Side-chain swaps in a nanobody against an HTH iclR-type domain-containing protein

Target sequence: MNWLDRLSVRELRALRFLREKPQGASLKEISDSLGIPPSSAHGLMQKLLALNLVDKNGQGKYYLTKAGEQVLEKIGAIITG

Starting nanobody: EVQLVESGGGTVQPGGSLRLSCEVSGTIPSILGYGWDRQAPGKQRELVATINNKGRTKYADSVKGRFAISRDKDKNTVYLEMNNLKPEDTAVYYCDVLSIDYETETFLLSWGQGTQVTVSS

Folding the sequences together gives this model.
């Protein structure tokens, strides 16, 4: 039996935002897009990093991993159906 | 706890057909839908098909028209009918379930162990 970690609605919104940013997004861009404080955006990104759904490059930009893209694709396909 | 067990894999000639089954059991939050993914050696895992709790289906372009996902509500079983199989369909096929815990507003995605499908002449 296999379980993936759970994702909140806010975390899903962050993943959707990052999908539109193939070059990556800064913490400020994530904070602004979601309408949340930078400290909240930071905590959210730390969880997504730990889940290997996002990664961070040497310029401090966050982007989706392949796992993040796959999770987003699966959830989106089911929810929007 | 959710348990997913895939079956029905095997070896078939090009042009052949297979039917995969996925038995879903255990205690789970509200189910939103099911899916099938596949992963071939050396390739990335890819979405094959989904079916949501309203019965709406979606398919990857590479399998559209050849594969059909369905479910048996009475048995908590999900199927993938695969027709006109091609060598590029060779992969391990995984069943998955998406559920939501409304109390915590949290999505859960669970996967099975996979079943091998091999299409070879």
């Amino acid at each position: 039996m296999n379980w993936l970690d759970r994702l909140s609605v806010r975390e899903l919104r962050a993943l959707r935002f990052l999908r539109e940013k193939p070059q990556g997004a800064s913490l400020k861009e994530i904070s602004d897009s979601l309408g949340i404080p930078p400290s909240s955006a930071h905590g959210l990104m730390q969880k997504l990093l730990a889940l290997n759904l996002v990664d961070k490059n040497g310029q401090g930009k966050y982007y989706l991993t392949k796992a993040g893209e796959q999770v987003l694709e699966k959830i989106g396909a089911i929810i929007t159906g | 706890e959710v348990q997913l067990v895939e079956s029905g894999g095997g070896t078939v000639q090009p042009g052949g057909s297979l039917r995969l089954s996925c038995e879903v059991s255990g205690t789970i939050p509200s189910i939103l839908g099911y899916g099938w993914d596949r992963q071939a050696p050396g390739k990335q895992r890819e979405l094959v098909a989904t079916i949501n709790n309203k019965g709406r289906t979606k398919y990857a372009d590479s399998v559209k028209g050849r594969f059909a996902i369905s479910r048996d509500k009475d048995k908590n079983t999900v199927y993938l009918e695969m027709n006109n199989l091609k060598p590029e369909d060779t992969a391990v096929y995984y069943c998955d379930v998406l559920s939501i815990d409304y109390e915590t507003e949290t999505f859960l995605l669970s996967w099975g162990q996979g079943t091998q499908v091999t299409v070879s002449s």

The site on this HTH iclR-type domain-containing protein has two parts: an N-terminal strand leading to Val9 and Leu12, and a helix running from Lys66 to Ile79. The binder's CDR3 lies along the strand and also meets the helix, as do CDR2 and the framework. Numbering is sequential along each chain, not by an antibody scheme.

All structures and binding outcomes here are computed estimates, and none has been measured. Each step makes swaps in the template, the best binder so far, and is compared with it. The template changes only where stated.

1. Q: What does Arg56→Leu/Leu98→Ala/Phe107→Trp do? Binder Arg56 rests on target Gly81, and binder Leu98 on target Ile75 and Ile78. In CDR3, Phe107 pairs its backbone with target Leu7 and contacts target Val9, Leu12 and Ile79. A: Predicted affinity is far lower, and no reliable complex emerges. Alanine may leave a hydrophobic gap, or tryptophan may crowd its neighbours, but the effects cannot be separated.

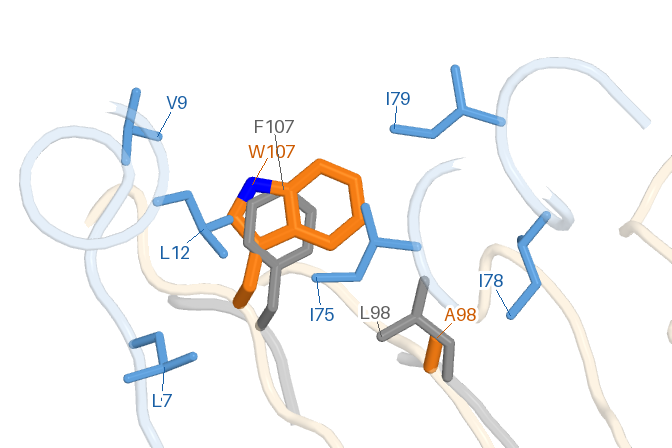
Phe107→Trp and Leu98→Ala, with old side chains gray, new ones orange, and target Leu7, Val9, Leu12, Ile75, Ile78 and Ile79 blue. The close-ups each come from a single predicted structure, whose polar contacts are dashed; the description keeps to bonds found in a majority of the models.

2. Q: How does Tyr34→Lys/Gly35→His/Leu108→Thr fare? In CDR1, Tyr34 grazes target Ile78 and Gly35 has no lasting contact, while CDR3's Leu108 lies against target Arg6. A: The set is predicted to weaken binding greatly. The binder's placement becomes uncertain, so contacts offer no explanation, though a new lysine near target Lys74 could be repelled.

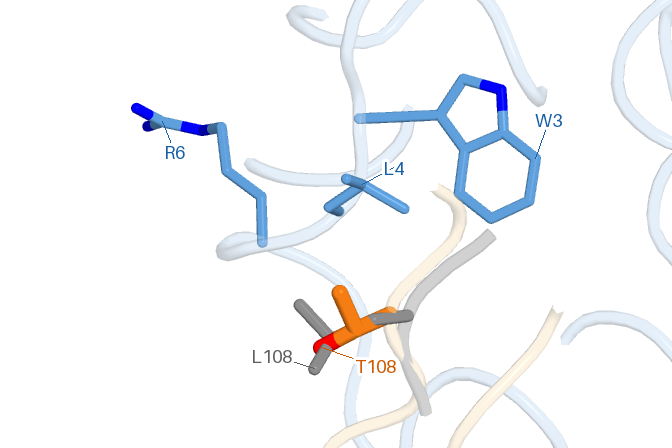
Leu108→Thr beside target Trp3, Leu4 and Arg6.

3. Q: What follows from Asn52→Arg/Lys58→Tyr/Leu109→Ala? In CDR2, Asn52 hydrogen-bonds to the backbone of target Ile78. Binder Lys58 touches target Ala77 and Gly81, and binder Leu109 leans on target Lys74. A: The variant is far inferior by the score, with no dependable binding geometry. Added bulk at the helix end or lost packing against the lysine could be responsible.

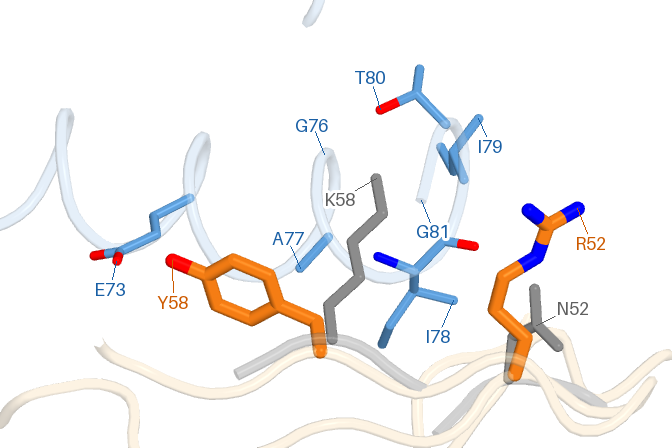
Asn52→Arg and Lys58→Tyr near target Glu73 and Gly76 through Gly81.

4. Q: What about Ile31→Val/Glu103→Asp/Phe107→Tyr? Of these binder residues, only Phe107 steadily engages the target, at Leu7, Val9, Leu12 and Ile79. A: Predicted affinity is about the same, and the template stays. Tyrosine keeps phenylalanine's contacts, suggesting that either ring suits this patch. Binder Trp111 also picks up target Asp5.

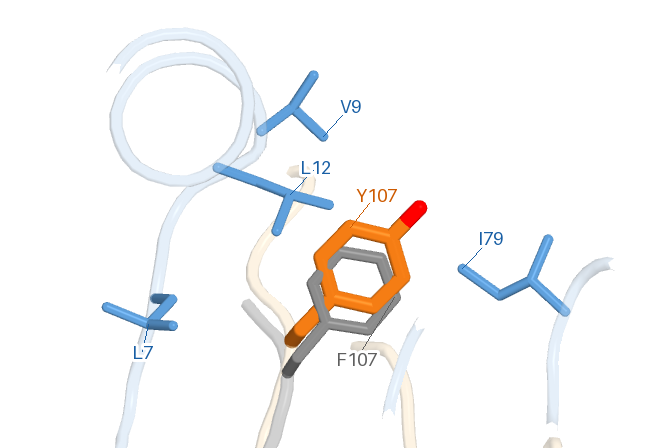
Phe107→Tyr among target Leu7, Val9, Leu12 and Ile79.

5. Q: What happens with Ser110→Met? This CDR3 serine only brushes target Trp3. A: The swap is predicted to strengthen binding and joins the template. Methionine settles against target Leu4, probably because its long, nonpolar side chain reaches a surface that small, polar serine cannot cover. Binder Leu109 also gains contact with target Val71.

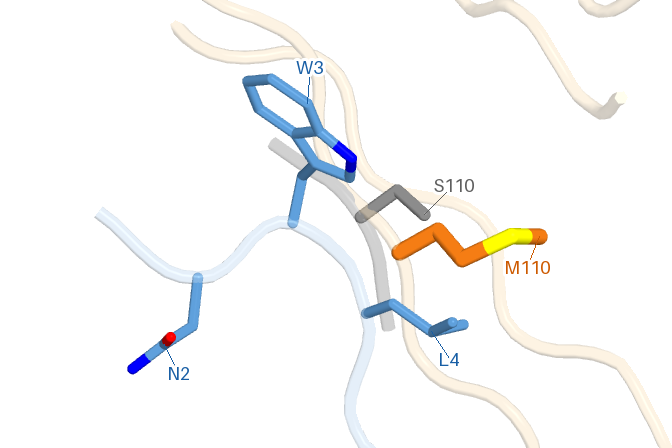
Ser110→Met next to target Asn2, Trp3 and Leu4.

6. Q: What is the effect of Gly33→Asp? This CDR1 glycine makes only glancing contact with target Ile78. A: Predicted affinity is much lower, and the binder cannot be placed with confidence. There may be little room for a side chain here, or the loop may need backbone angles that glycine adopts most easily.

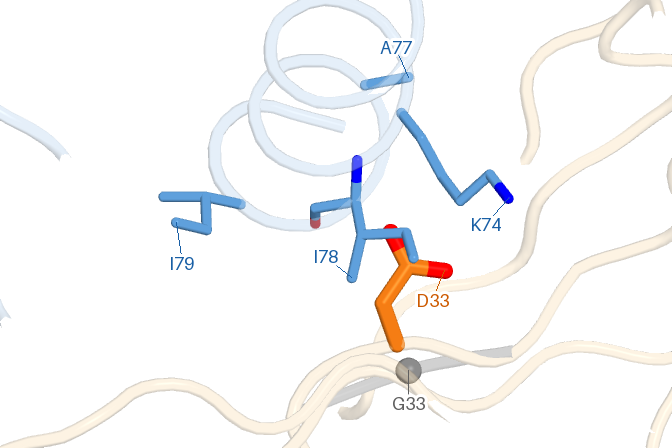
Gly33→Asp, drawn on the template's pose, with target Lys74, Ala77, Ile78 and Ile79.

7. Q: How does Leu32→Gly/Leu98→Asp/Thr106→Asn compare? Binder Leu32 skims target Ile78, binder Leu98 covers target Ile75 and Ile78, and binder Thr106 meets target Arg6 and Leu7. A: By the score it is far inferior, and no trustworthy pose results. Burying aspartate's charge against isoleucines is a plausible cost, although the other swaps may contribute.

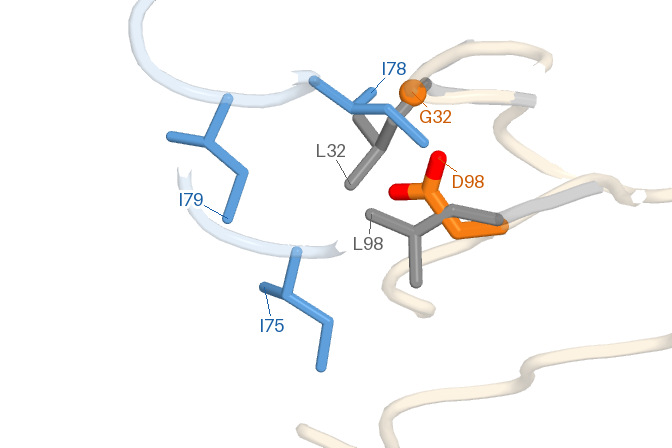
Leu98→Asp and Leu32→Gly, drawn on the template's pose, with target Ile75, Ile78 and Ile79.

8. Q: What does Thr106→Val do? This CDR3 threonine sits against target Arg6 and Leu7. A: Predicted affinity is essentially unchanged, so the template keeps threonine. The similarly shaped valine retains the contact with target Arg6, though not Leu7, which suggests that the hydroxyl matters little.

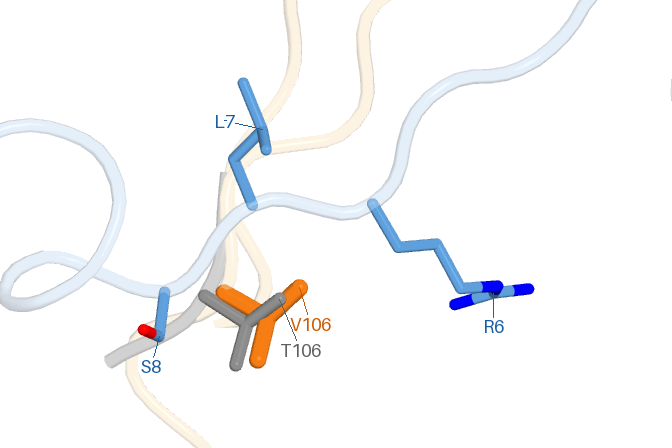
Thr106→Val alongside target Arg6, Leu7 and Ser8.

9. Q: What comes of Tyr34→Ile/Asp96→Thr/Glu105→Gln? Binder Tyr34 lightly touches target Ile78, binder Asp96 forms a salt bridge with target Lys74, and binder Glu105 pairs its backbone with target Val9. A: Together they are predicted to weaken binding. Isoleucine makes no stable contact, glutamine keeps the backbone bond, and threonine hydrogen-bonds to the lysine. Trading a salt bridge for a neutral bond is the likeliest cause, though it is not isolated.

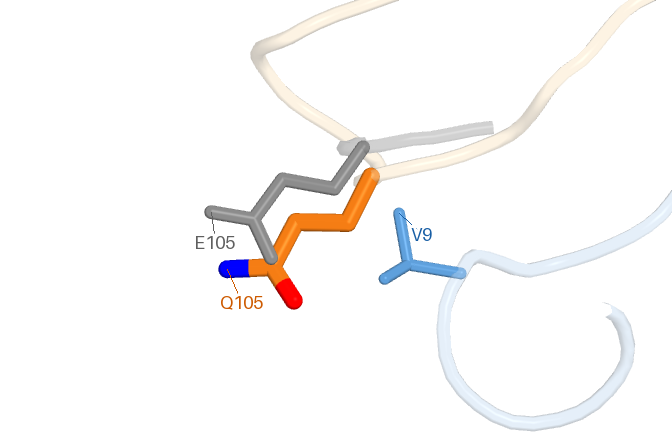
Glu105→Gln beside target Val9.

10. Q: How does Thr106→Val/Phe107→Gln/Leu108→Phe turn out? This CDR3 stretch lines target Leu4, Arg6 and Leu7, with its ring against target Val9, Leu12 and Ile79. A: Predicted affinity is far lower, and the complex is poorly defined. Valine alone is neutral in step 8, so suspicion falls on the other swaps, especially polar glutamine facing a hydrophobic patch.

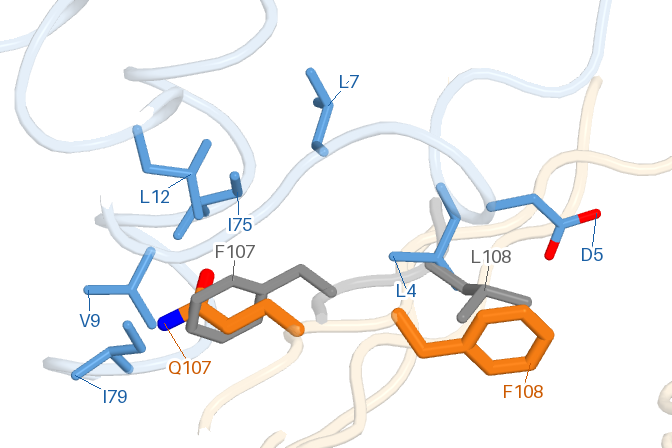
Phe107→Gln and Leu108→Phe with target Leu4, Asp5, Leu7, Val9, Leu12, Ile75 and Ile79.

11. Q: What about Leu32→Ser/Leu98→Phe/Met110→Ser? Binder Leu32 just reaches target Ile78, binder Leu98 presses on target Ile75 and Ile78, and binder Met110 on target Leu4. A: This combination is predicted to weaken binding sharply, leaving no convincing pose. Undoing step 5 probably explains part of the drop, and a rigid ring may fit the helix less well than leucine does.

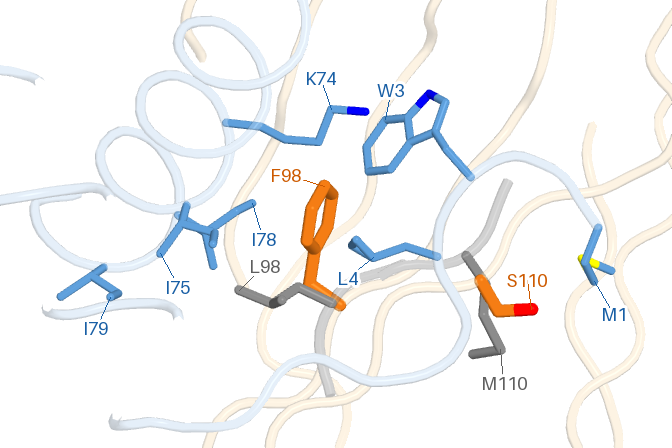
Leu98→Phe and Met110→Ser with target Met1, Trp3, Leu4, Lys74, Ile75, Ile78 and Ile79.

12. Q: What follows from Gly35→Asn/Asp101→Glu/Phe107→Tyr? Binder Gly35 and Asp101 have no regular partners, while binder Phe107 engages target Leu7, Val9, Leu12 and Ile79. A: Predicted affinity is far higher, and all three swaps enter the template. Asparagine hydrogen-bonds to the backbone of target Lys74 and touches target Ile78. Glutamate, longer than aspartate, forms a salt bridge with target Arg6, and tyrosine preserves the ring's contacts. Elsewhere, binder Leu4 and Arg56 gain hydrogen bonds, while binder Arg45, Asn52 and Lys58 lose theirs. The new polar links to helix and strand plausibly drive the gain, but no single swap can be credited.

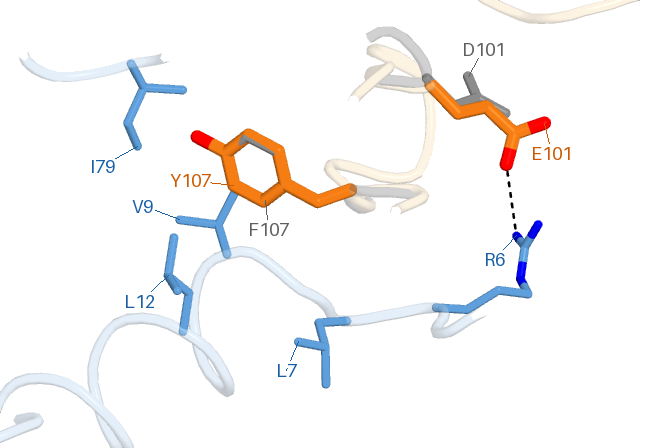
Phe107→Tyr and Asp101→Glu with target Arg6, Leu7, Val9, Leu12 and Ile79.

13. Q: What is the effect of Glu105→Asp? This CDR3 glutamate shares a backbone hydrogen bond with target Val9. A: The two designs are about level by the score, and the swap is not kept. Aspartate holds the bond and adds some packing on the same valine. A main-chain interaction presumably depends little on side-chain length.

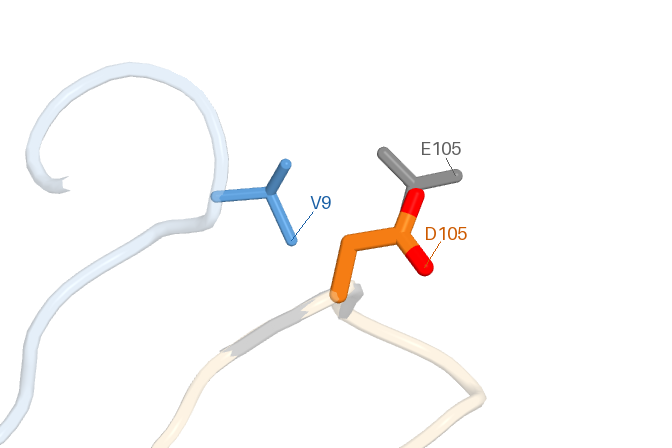
Glu105→Asp next to target Val9.

14. Q: How does Ile28→Leu/Ile100→Phe/Leu108→Ile fare? Neither binder isoleucine consistently touches the target, and binder Leu108 lies on target Leu4 and Arg6. A: The variant is superior by the score and becomes the template. Phenylalanine reaches target Val9, binder Ile108 keeps leucine's partners, and binder Leu28 stays out of contact. Binder Lys58 also hydrogen-bonds to the backbone of target Ala77. Wider hydrophobic cover from the ring is a reasonable explanation, though untested alone.

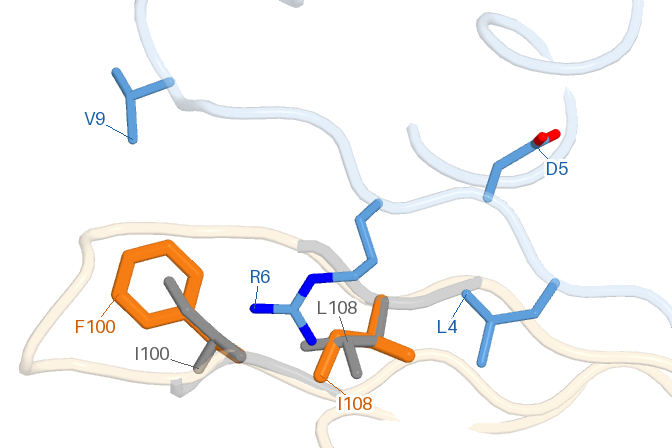
Leu108→Ile and Ile100→Phe with target Leu4, Asp5, Arg6 and Val9.

15. Q: What happens with Leu109→Ala? This CDR3 leucine pairs its backbone with target Asp5 and nestles against target Val71 and Lys74. A: The swap is predicted to weaken binding greatly. The backbone bond survives, but the side-chain packing disappears, and binder Trp111 now touches target Lys74 without making up the loss. Leucine appears to tie the target's strand to its helix, which alanine is too short to do.

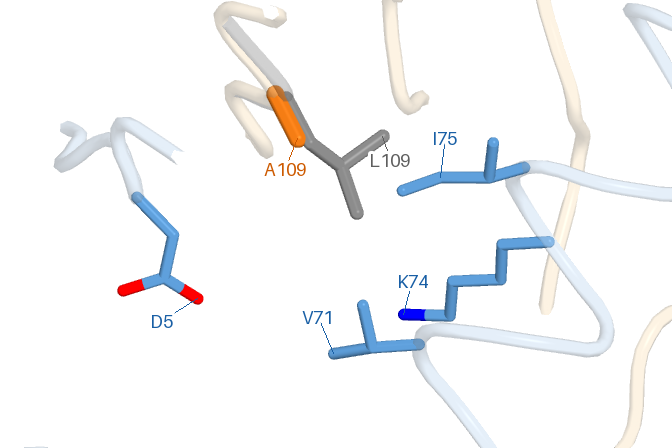
Leu109→Ala among target Asp5, Val71, Lys74 and Ile75.

16. Q: What comes of Asn35→Gly/Glu103→Asp/Met110→Ser? Binder Asn35 engages target Lys74 and Ile78, binder Glu103 has no steady partner, and binder Met110 now rests on target Asn2. A: Predicted affinity is lower. Glycine loses the hydrogen bond, serine only skims target Trp3 and Leu4, and aspartate remains unengaged. Both reversions probably cost something, in unknown shares.

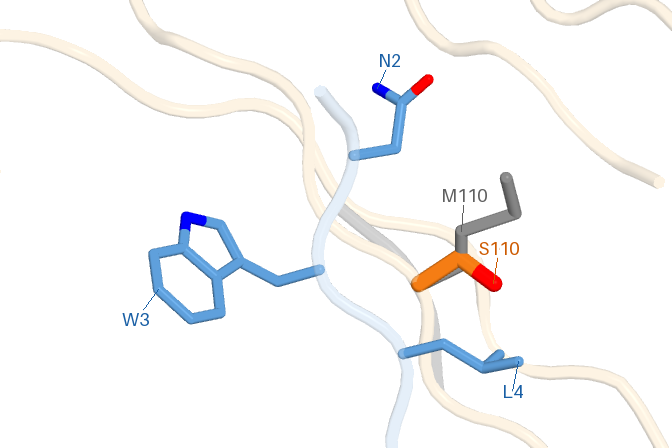
Met110→Ser beside target Asn2, Trp3 and Leu4.

17. Q: What does Gly33→Tyr do? The binder's glycine is in faint contact with target Ile78. A: The result is far inferior by the score. Tyrosine lies against target Ile78 and Ile79, but binder Asn35 loses its bond to target Lys74, and binder Leu47 and Thr50 lose contact with target Glu73 and Ala77, respectively. As with aspartate in step 6, a side chain here seems to disturb the surrounding fit.

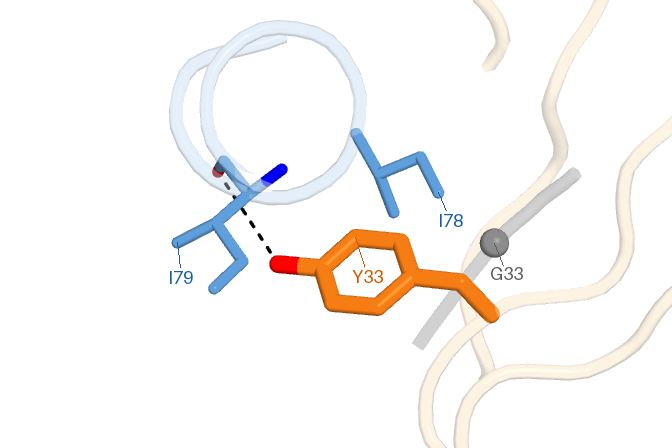
Gly33→Tyr near target Ile78 and Ile79.

The best design overall is the template from step 14, whose predicted affinity is far higher than the starting nanobody's and whose interface is modelled with confidence. It carries Ile28→Leu/Gly35→Asn/Ile100→Phe/Asp101→Glu/Phe107→Tyr/Leu108→Ile/Ser110→Met.

Final sequence: EVQLVESGGGTVQPGGSLRLSCEVSGTLPSILGYNWDRQAPGKQRELVATINNKGRTKYADSVKGRFAISRDKDKNTVYLEMNNLKPEDTAVYYCDVLSFEYETETYILMWGQGTQVTVSS

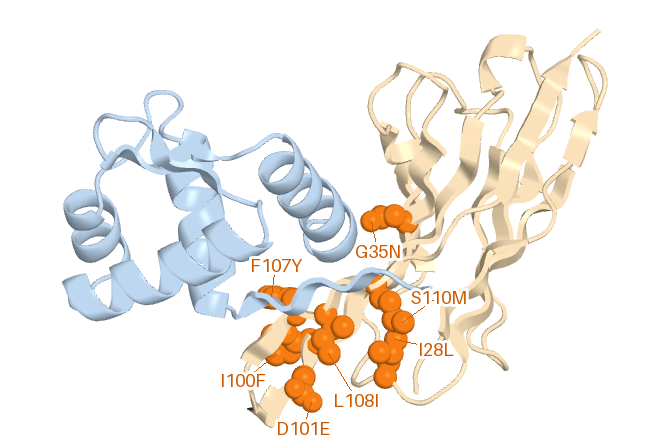
The whole final complex, with the target pale blue, the binder pale orange, and side chains that differ from the start as orange spheres.

The predictions favor a binder whose CDR3 pairs backbone to backbone with the target's strand while laying nonpolar side chains across the site. Binder Leu109, against target Val71 and Lys74, and binder Met110, near the target's N-terminus, have the clearest support from single swaps. Combined swaps point to leucine at binder position 98, phenylalanine or tyrosine at 107, leucine or isoleucine at 108, and possibly phenylalanine at 100.

Around that core, the predictions favor well-placed polar groups: binder Asp37 and Asp96 for the charge of target Lys74, binder Asn35 for its backbone, and binder Glu101 for target Arg6. Binder positions 105 and 106 accept conservative swaps. The changes to avoid are replacing binder Gly33 with a charged or bulky residue, trimming binder Leu109 and, less certainly, neutralizing binder Asp96, resizing binder Leu98, or putting aspartate or glutamine against the target's hydrophobic patch.